Changing a nanobody against the competence protein ComFB

The surface that this nanobody covered on ComFB, a competence protein from Clostridia, was mostly helical, with a little adjoining loop, and it mixed hydrophobic side chains with polar and charged ones. The structures and binding effects described here were all computed, and none was measured in a laboratory.

Target sequence: MYAIYYFIVLNIIYAGDCKMEKTKKEYVLVNIAEELVRKKARELMADYDICKCEKCFLDVCAIVLNQSDAMYYTTEKGKLLQLLEATDYQFKTDLVVMILQAMKSVKENPKH

Starting nanobody: EVQLVESGGGLVQAGGSLRLSCVASGITVENDALAWYRQPPGNERDWVATIARKDLFYADSVKGRFTVSRDNAKNTLYLQMNSLEPEDTATYYCWDLINDIWGQGTLVTVSS

In silico complex, binder last:
């Protein structure tokens, strides 16, 4: 009889022990487009005849990001939804085209 | 399923011309980003040229000698190679930048 009550009490205690720690909750506002542009620009610039210094890289990224749609998220669900949009064929093609156009502009008029 | 098939390679004398073809299926070349790469014997692949919708990009080593074009009705990408030199000897590959698909390559040998 006490073994059953002991088992029940332990399960209640473990359920209570699953309560979150009281920590300061940090909220984020992240534009996933920045990560996508940085990654793809590094990949494309590596193979091409263009200056690869940090200034030229950041100029390419800035040109693209100022022309691209924002992809902000604050939650893990929102991040997943934005990443799913990033798998779209048309989205990937638009991103590559914008990066290549920015690379051409930076190559023709470097500001380093 | 995306498929790229290169053809038109062969033996040519220095100073000669050759036109390579890349026949695509599973994509529309007009709406994609496609590139030519080449791999000289015993070396890594080098970027040659890219066509991305309306934009054309060339490696400095081939600019003025090579021209990329496409025939949308045949869904085919072309590389016109003029003023060929022994250093242009390589296996030439067509690459879909969006789907990350390579053709099997076509060998170009430029004799002195």
């Amino acid at each position: 009889m006490y073994a059953i009550y002991y088992f029940i009490v332990l399960n209640i205690i473990y359920a209570g022990d699953c309560k979150m720690e009281k920590t300061k909750k940090e909220y984020v506002l992240v534009n996933i487009a920045e990560e996508l542009v940085r990654k793809k620009a590094r990949e494309l610039m590596a193979d091409y005849d263009i200056c690869k210094c940090e200034k030229c890289f950041l100029d390419v990224c800035a040109i693209v990001l100022n022309q691209s749609d924002a992809m902000y998220y604050t939650t893990e669900k929102g991040k997943l939804l934005q990443l799913l949009e990033a798998t779209d064929y048309q989205f990937k093609t638009d991103l590559v085209v914008m990066i290549l156009q920015a690379m051409k502009s930076v190559k023709e008029n470097p500001k380093h | 399923e995306v498929q790229l098939v290169e053809s038109g390679g062969g033996l040519v004398q220095a100073g000669g011309s050759l036109r390579l073809s890349c026949v695509a299926s599973g994509i529309t070349v007009e709406n994609d980003a496609l590139a030519w790469y080449r791999q000289p014997p015993g070396n890594e692949r080098d970027w040659v040229a890219t066509i991305a919708r309306k934009d054309l990009f060339y490696a400095d080593s081939v600019k003025g000698r090579f021209t990329v074009s496409r025939d949308n009705a045949k869904n085919t990408l072309y590389l016109q190679m003029n003023s060929l030199e022994p250093e242009d000897t390589a296996t030439y590959y067509c690459w879909d930048l969006i789907n990350d698909i390579w053709g099997q390559g076509t060998l170009v040998t430029v004799s002195s």

Residues are numbered sequentially along each chain, without an antibody numbering scheme. Each mutant was made from the working design, meaning the best one up to that point, and compared with it.

1. The first mutant was A33P/F57Y/L97E. In the starting binder, A33 (CDR1) grazed target V96, F57 (CDR2) lay against target L100 and K104, and L97 (CDR3) lightly touched target L44, Y48 and V96. Following these changes, the target was predicted to be bound far worse than by the working design. No reliable binding arrangement emerged, so there were no new contacts to read and no way to apportion blame. The starting design stayed in place.

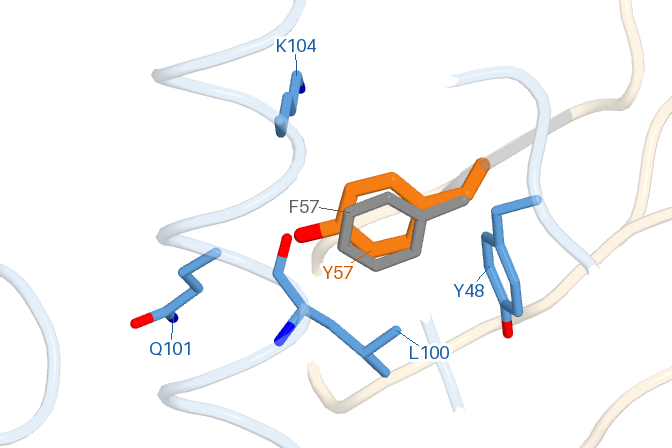
F57Y overlaid on the earlier design's pose, with the old side chain gray, the new one orange, and target Y48, L100, Q101 and K104 blue. Each close-up shows one of several predicted models, with close polar atoms joined by dashes; the text goes by what most predictions agree on, which may be fewer bonds.

2. F57Y was then made alone, adding a hydroxyl to the ring that rested on target L100 and K104. Relative to the working design, predicted binding deteriorated sharply. Again the binder could not be placed with confidence, which left the cause unexplained. On this background, the tyrosine alone was enough to produce such a setback, and it was not kept.

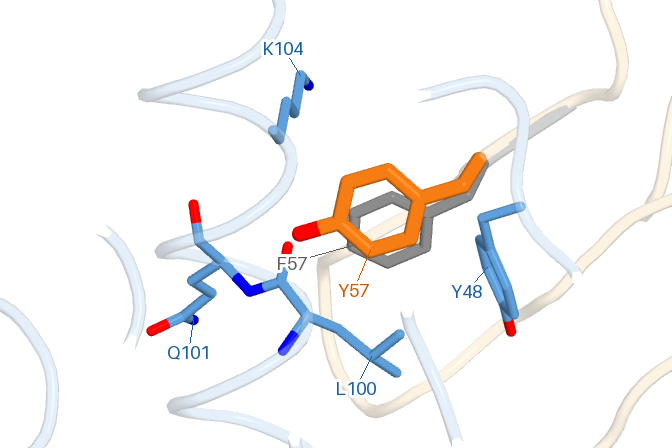
F57Y overlaid on the earlier design's pose, beside target Y48, L100, Q101 and K104.

3. L97F/I98L/N99Y rewrote a stretch of CDR3. Binder L97 had skimmed target L44, Y48 and V96, I98 had nestled against target Y89, K92, T93 and V96, and N99 had brushed target Y89. Modelled binding by this mutant trailed far behind that of the working design, and no dependable complex was found. The added aromatic rings may have crowded the loop, or the leucine may have fitted poorly, but the changes could not be separated. All were dropped.

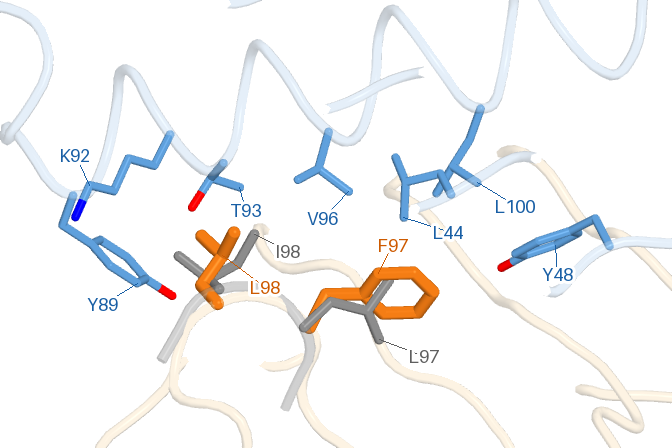
I98L and L97F among target L44, Y48, Y89, K92, T93, V96 and L100.

4. D32T/K54G/L97E changed a residue in each CDR. Binder D32 had hydrogen-bonded to target Y89 and leaned on it, K54 had no lasting contact, and L97 only grazed target L44, Y48 and V96. If tested, this mutant was expected to come out ahead of the working design. T32 preserved both interactions with Y89, and G54 still made no steady contact. E97 formed a salt bridge with target K40 while resting against V96, which suits glutamate, with its short hydrocarbon stem and charged tip. That bridge was a plausible source of the gain, though this mutant alone could not establish it. All three changes entered the working design.

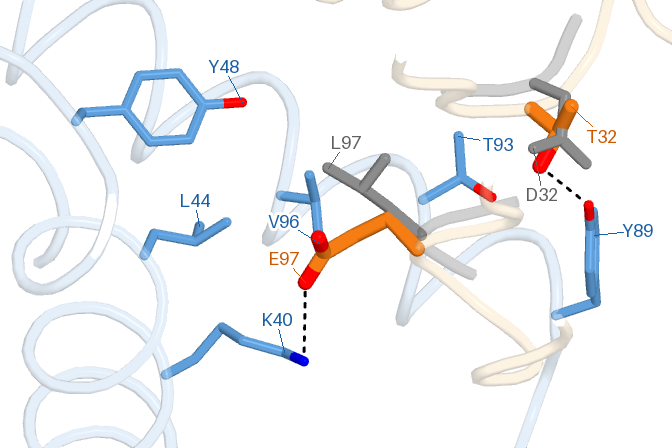
L97E and D32T with target K40, L44, Y48, Y89, T93 and V96.

5. A33T enlarged the CDR1 alanine that just reached target V96. With this change included, the binder was predicted to track the working design closely. The threonine made fuller contact with V96, but perhaps that was offset by the cost of bringing a hydroxyl near a hydrophobic surface. Alanine was retained.

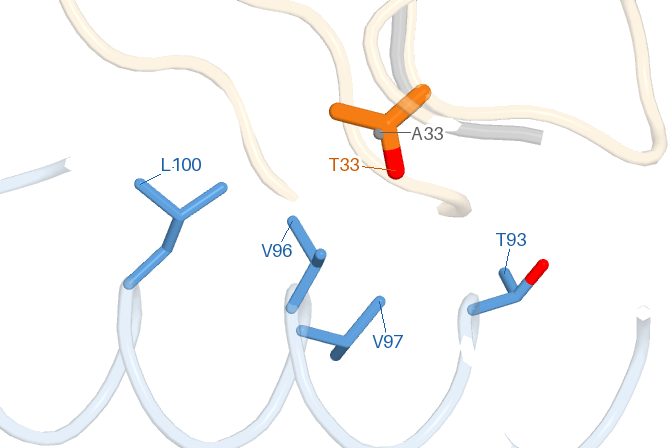
A33T next to target T93, V96, V97 and L100.

6. T32H replaced the CDR1 threonine that sat against target Y89 and hydrogen-bonded to it. The computed verdict was an impaired binder. Histidine kept both interactions with Y89, but elsewhere binder I98 lost its contact with target T93. The larger ring may have nudged CDR3 out of position, so preserving a residue's own contacts was no guarantee for its neighbors. T32 stayed.

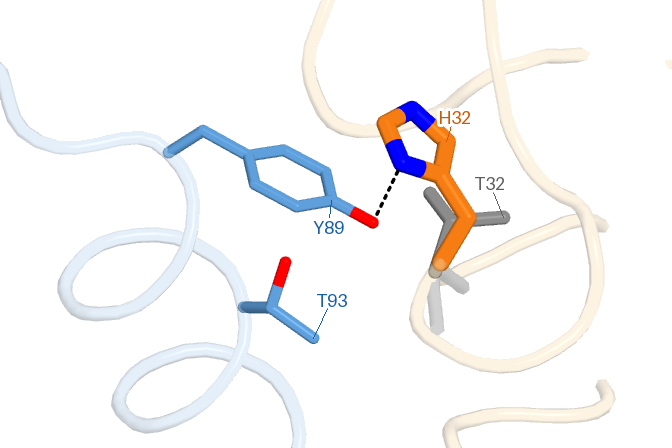
T32H with target Y89 and T93.

7. A33F put an aromatic ring where the binder's alanine had lightly touched target V96. Following this change, the target was expected to be bound far worse than by the working design. The calculation gave no trustworthy placement. Since threonine had been tolerated, the likely explanation was a gap beside the target helix too small for phenylalanine. The change was discarded.

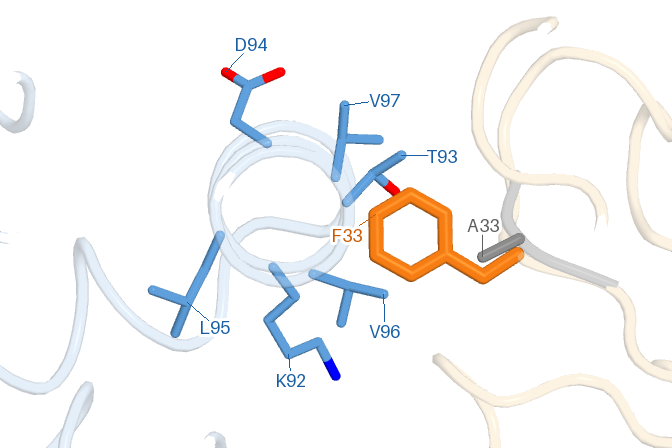
A33F overlaid on the earlier design's pose, alongside target K92, T93, D94, L95, V96 and V97.

8. Next came I27V/T50A/N99Q. Binder I27 (CDR1) and N99 (CDR3) each brushed target Y89, while T50 (CDR2) hydrogen-bonded to target Y48. Relative to the working design, predicted binding deteriorated greatly. V27 still only grazed Y89 and Q99 settled against it, but A50 made no steady contact, and binder R53 came away from target T93. Alanine has no hydroxyl to offer Y48, making T50A the leading suspect, although it was never tested alone. None of these changes was kept.

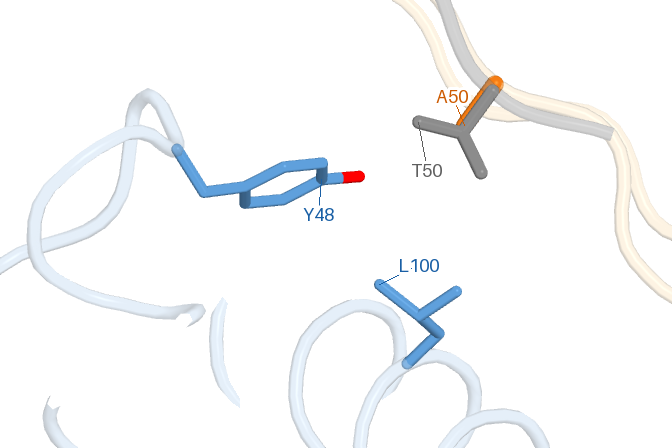
T50A near target Y48 and L100.

9. I98L swapped isomers at the CDR3 position touching target Y89, K92, T93 and V96. Computed binding by this mutant trailed that of the working design. Leucine kept Y89, K92 and T93 but lost V96. Binder N31 gained a backbone hydrogen bond to target T93, while like charges drew close: binder K63 to target K107, and binder E97 to target E43. Isoleucine branches nearer the backbone, and that shape probably filled the site better. I98 remained.

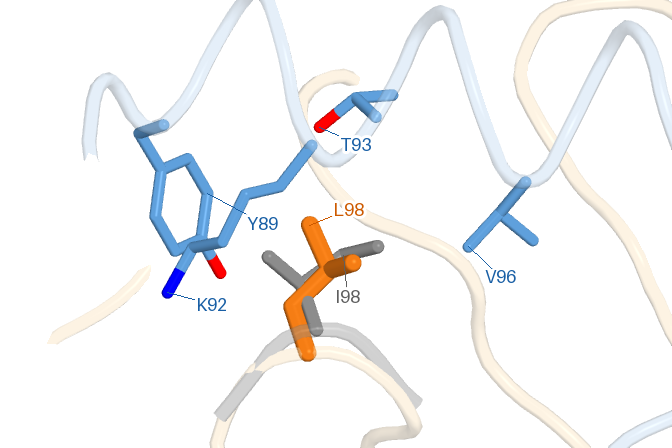
I98L against target Y89, K92, T93 and V96.

10. E97L restored the original CDR3 leucine in place of the glutamate that paired with target K40 and touched V96. If tested, this mutant was expected to finish far behind the working design. No credible complex was obtained. Because T32 and G54 were still present, this isolated the glutamate as important on that background, most likely through its salt bridge, which leucine cannot form. E97 was kept.

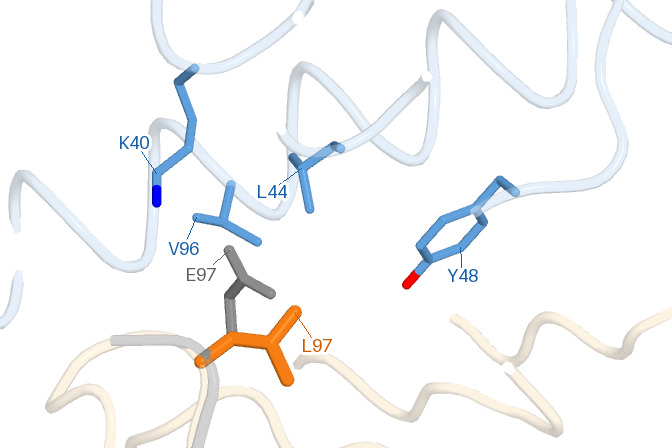
E97L overlaid on the earlier design's pose, with target K40, L44, Y48 and V96.

11. F57Y was made again, now on the design carrying D32T/K54G/L97E, where the phenylalanine still lay against target L100 and K104. With this change included, the binder was predicted to outbind the working design. Tyrosine held those contacts and added a hydrogen bond to the backbone of target Q101, and binder I27 settled onto target Y89. The same change had been very costly in mutant 2. One reading is that the hydroxyl could find its partner only once the earlier changes had steadied the binder's position. Y57 joined the working design.

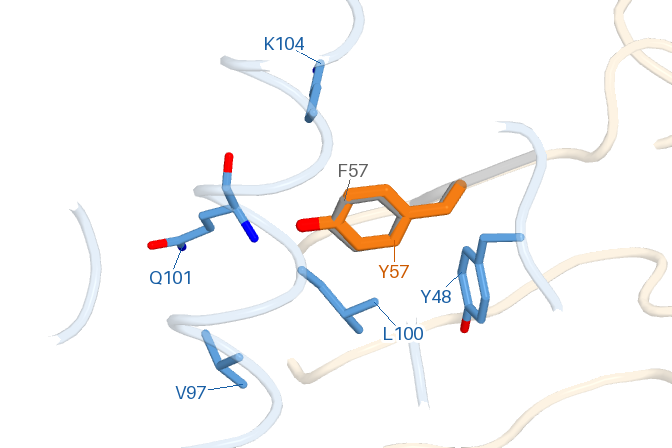
F57Y with target Y48, V97, L100, Q101 and K104.

12. D96W/I98A/N99L altered CDR3. Binder D96 had skimmed target Y89, I98 had fitted among target Y89, K92, T93 and V96, and N99 had rested on Y89. The predicted verdict was a severely impaired binder. No convincing arrangement emerged. Shrinking I98 presumably removed useful hydrophobic contact, but the bulky tryptophan or the leucine could also have been responsible. The working design was unchanged.

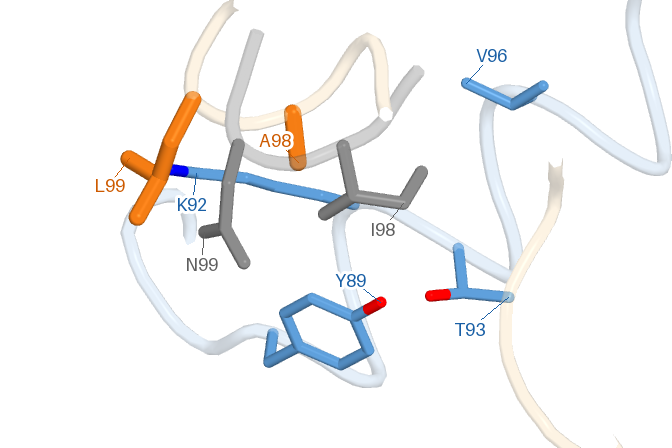
I98A and N99L overlaid on the earlier design's pose, near target Y89, K92, T93 and V96.

13. N31S shortened a CDR1 residue that had a backbone hydrogen bond with target Q90. Following this change, the target was predicted to be bound worse than by the working design. Serine lost that bond and only brushed target Y89 and T93, while binder I27 and T32 no longer sat snugly against Y89. Asparagine may have been supporting the shape of the loop, so that replacing it disturbed several contacts together. N31 stayed.

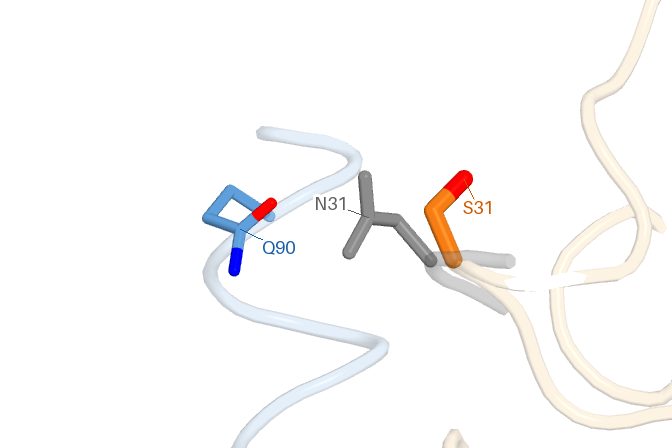
N31S with target Q90.

14. A33P was made alone, at the CDR1 alanine that now grazed target T93 and V96. Relative to the working design, modelled binding deteriorated. Proline pressed more firmly on both residues, but binder I27 and T32 lost their close fit with target Y89, and binder R53 lost a hydrogen bond to target Q90. Proline's restricted backbone probably shifted the loop, costing more than the local contact gained. Alanine was again retained.

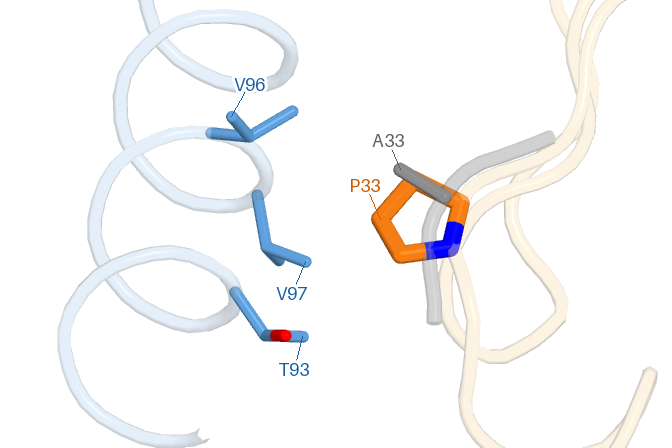
A33P beside target T93, V96 and V97.

15. D55N removed the charge from the CDR2 aspartate that hydrogen-bonded to target Q101. Predicted binding by this mutant fell far short of that of the working design, and no reliable placement was found. Asparagine is similar in size and can also form hydrogen bonds, so the known contact did not explain so large a loss. The charge may have mattered to that bond or to the loop's shape. D55 was kept.

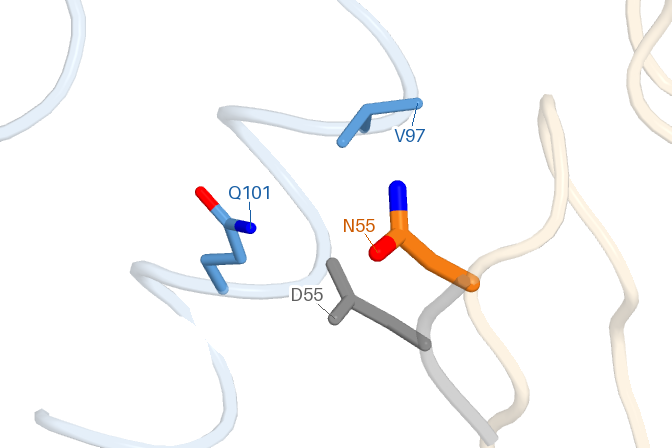
D55N near target V97 and Q101.

16. Y57I replaced the CDR2 tyrosine that lay on target L100 and K104 and hydrogen-bonded to the backbone of target Q101. If tested, this mutant was expected to come out behind the working design. Isoleucine touched target Y48 and K104 but lost L100 and the hydrogen bond. Binder A33 and D55 gained contact with target V96 and Q101, respectively. However, binder I27 loosened from target Y89, and binder E97 left target L44 and approached the like-charged E43. The shorter side chain probably could not reach across the site as tyrosine had, and Y57 remained.

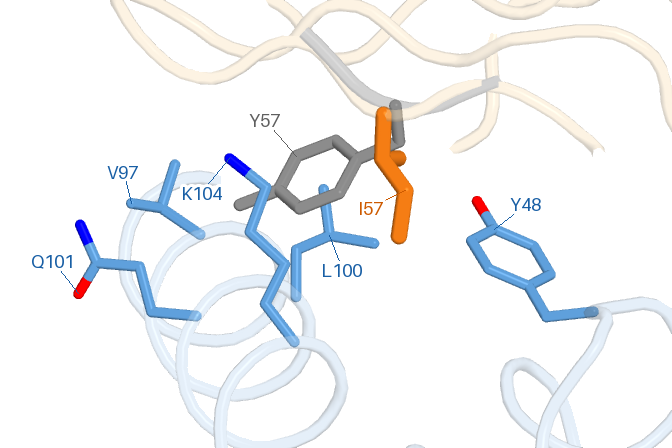
Y57I with target Y48, V97, L100, Q101 and K104.

The best design overall was mutant 11, which carried D32T/K54G/F57Y/L97E. It was predicted to bind far better than the starting nanobody, with a confidently modelled interface.

Final sequence: EVQLVESGGGLVQAGGSLRLSCVASGITVENTALAWYRQPPGNERDWVATIARGDLYYADSVKGRFTVSRDNAKNTLYLQMNSLEPEDTATYYCWDEINDIWGQGTLVTVSS

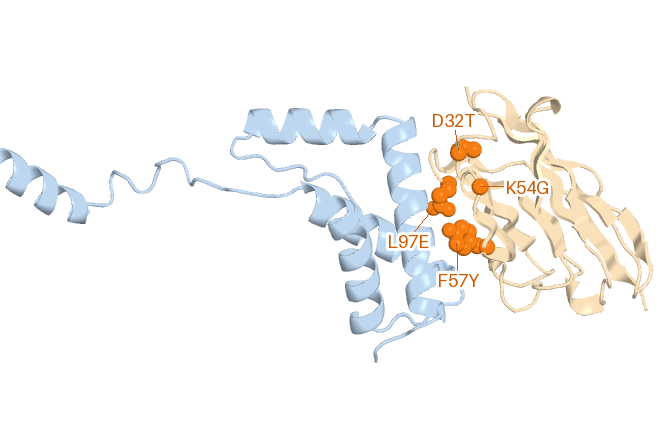
The whole final complex, with the target pale blue, the binder pale orange, and side chains that differ from the start shown as orange spheres.

For this target, the predictions favored a glutamate at binder position 97, pairing with target K40 while lying against L44 and V96. They favored isoleucine at 98, fitted among target Y89, K92, T93 and V96. Tyrosine at 57 covered target L100 and K104 and reached the Q101 backbone, but it helped only with D32T/K54G/L97E in place. Aspartate was preferred over asparagine at 55, facing target Q101. In CDR1, the predictions favored asparagine at 31 by target Q90, threonine over histidine at 32 by target Y89, and alanine or threonine at 33.

The hydrogen bond from binder T50 to target Y48 looked worth preserving, on less direct evidence. Other contacts were never varied: binder R53 paired with target D94, and in the binder's framework, Y37 and W47 met target D47 while D60 paired with target K107.

The predictions argued against phenylalanine or proline at binder position 33, serine at 31, isoleucine at 57 and leucine at 97 or 98. They also disfavored both multiple changes that brought aromatic bulk into CDR3. More generally, they favored side chains that added a well-placed polar interaction while leaving the contacts around target Y89 and T93 intact.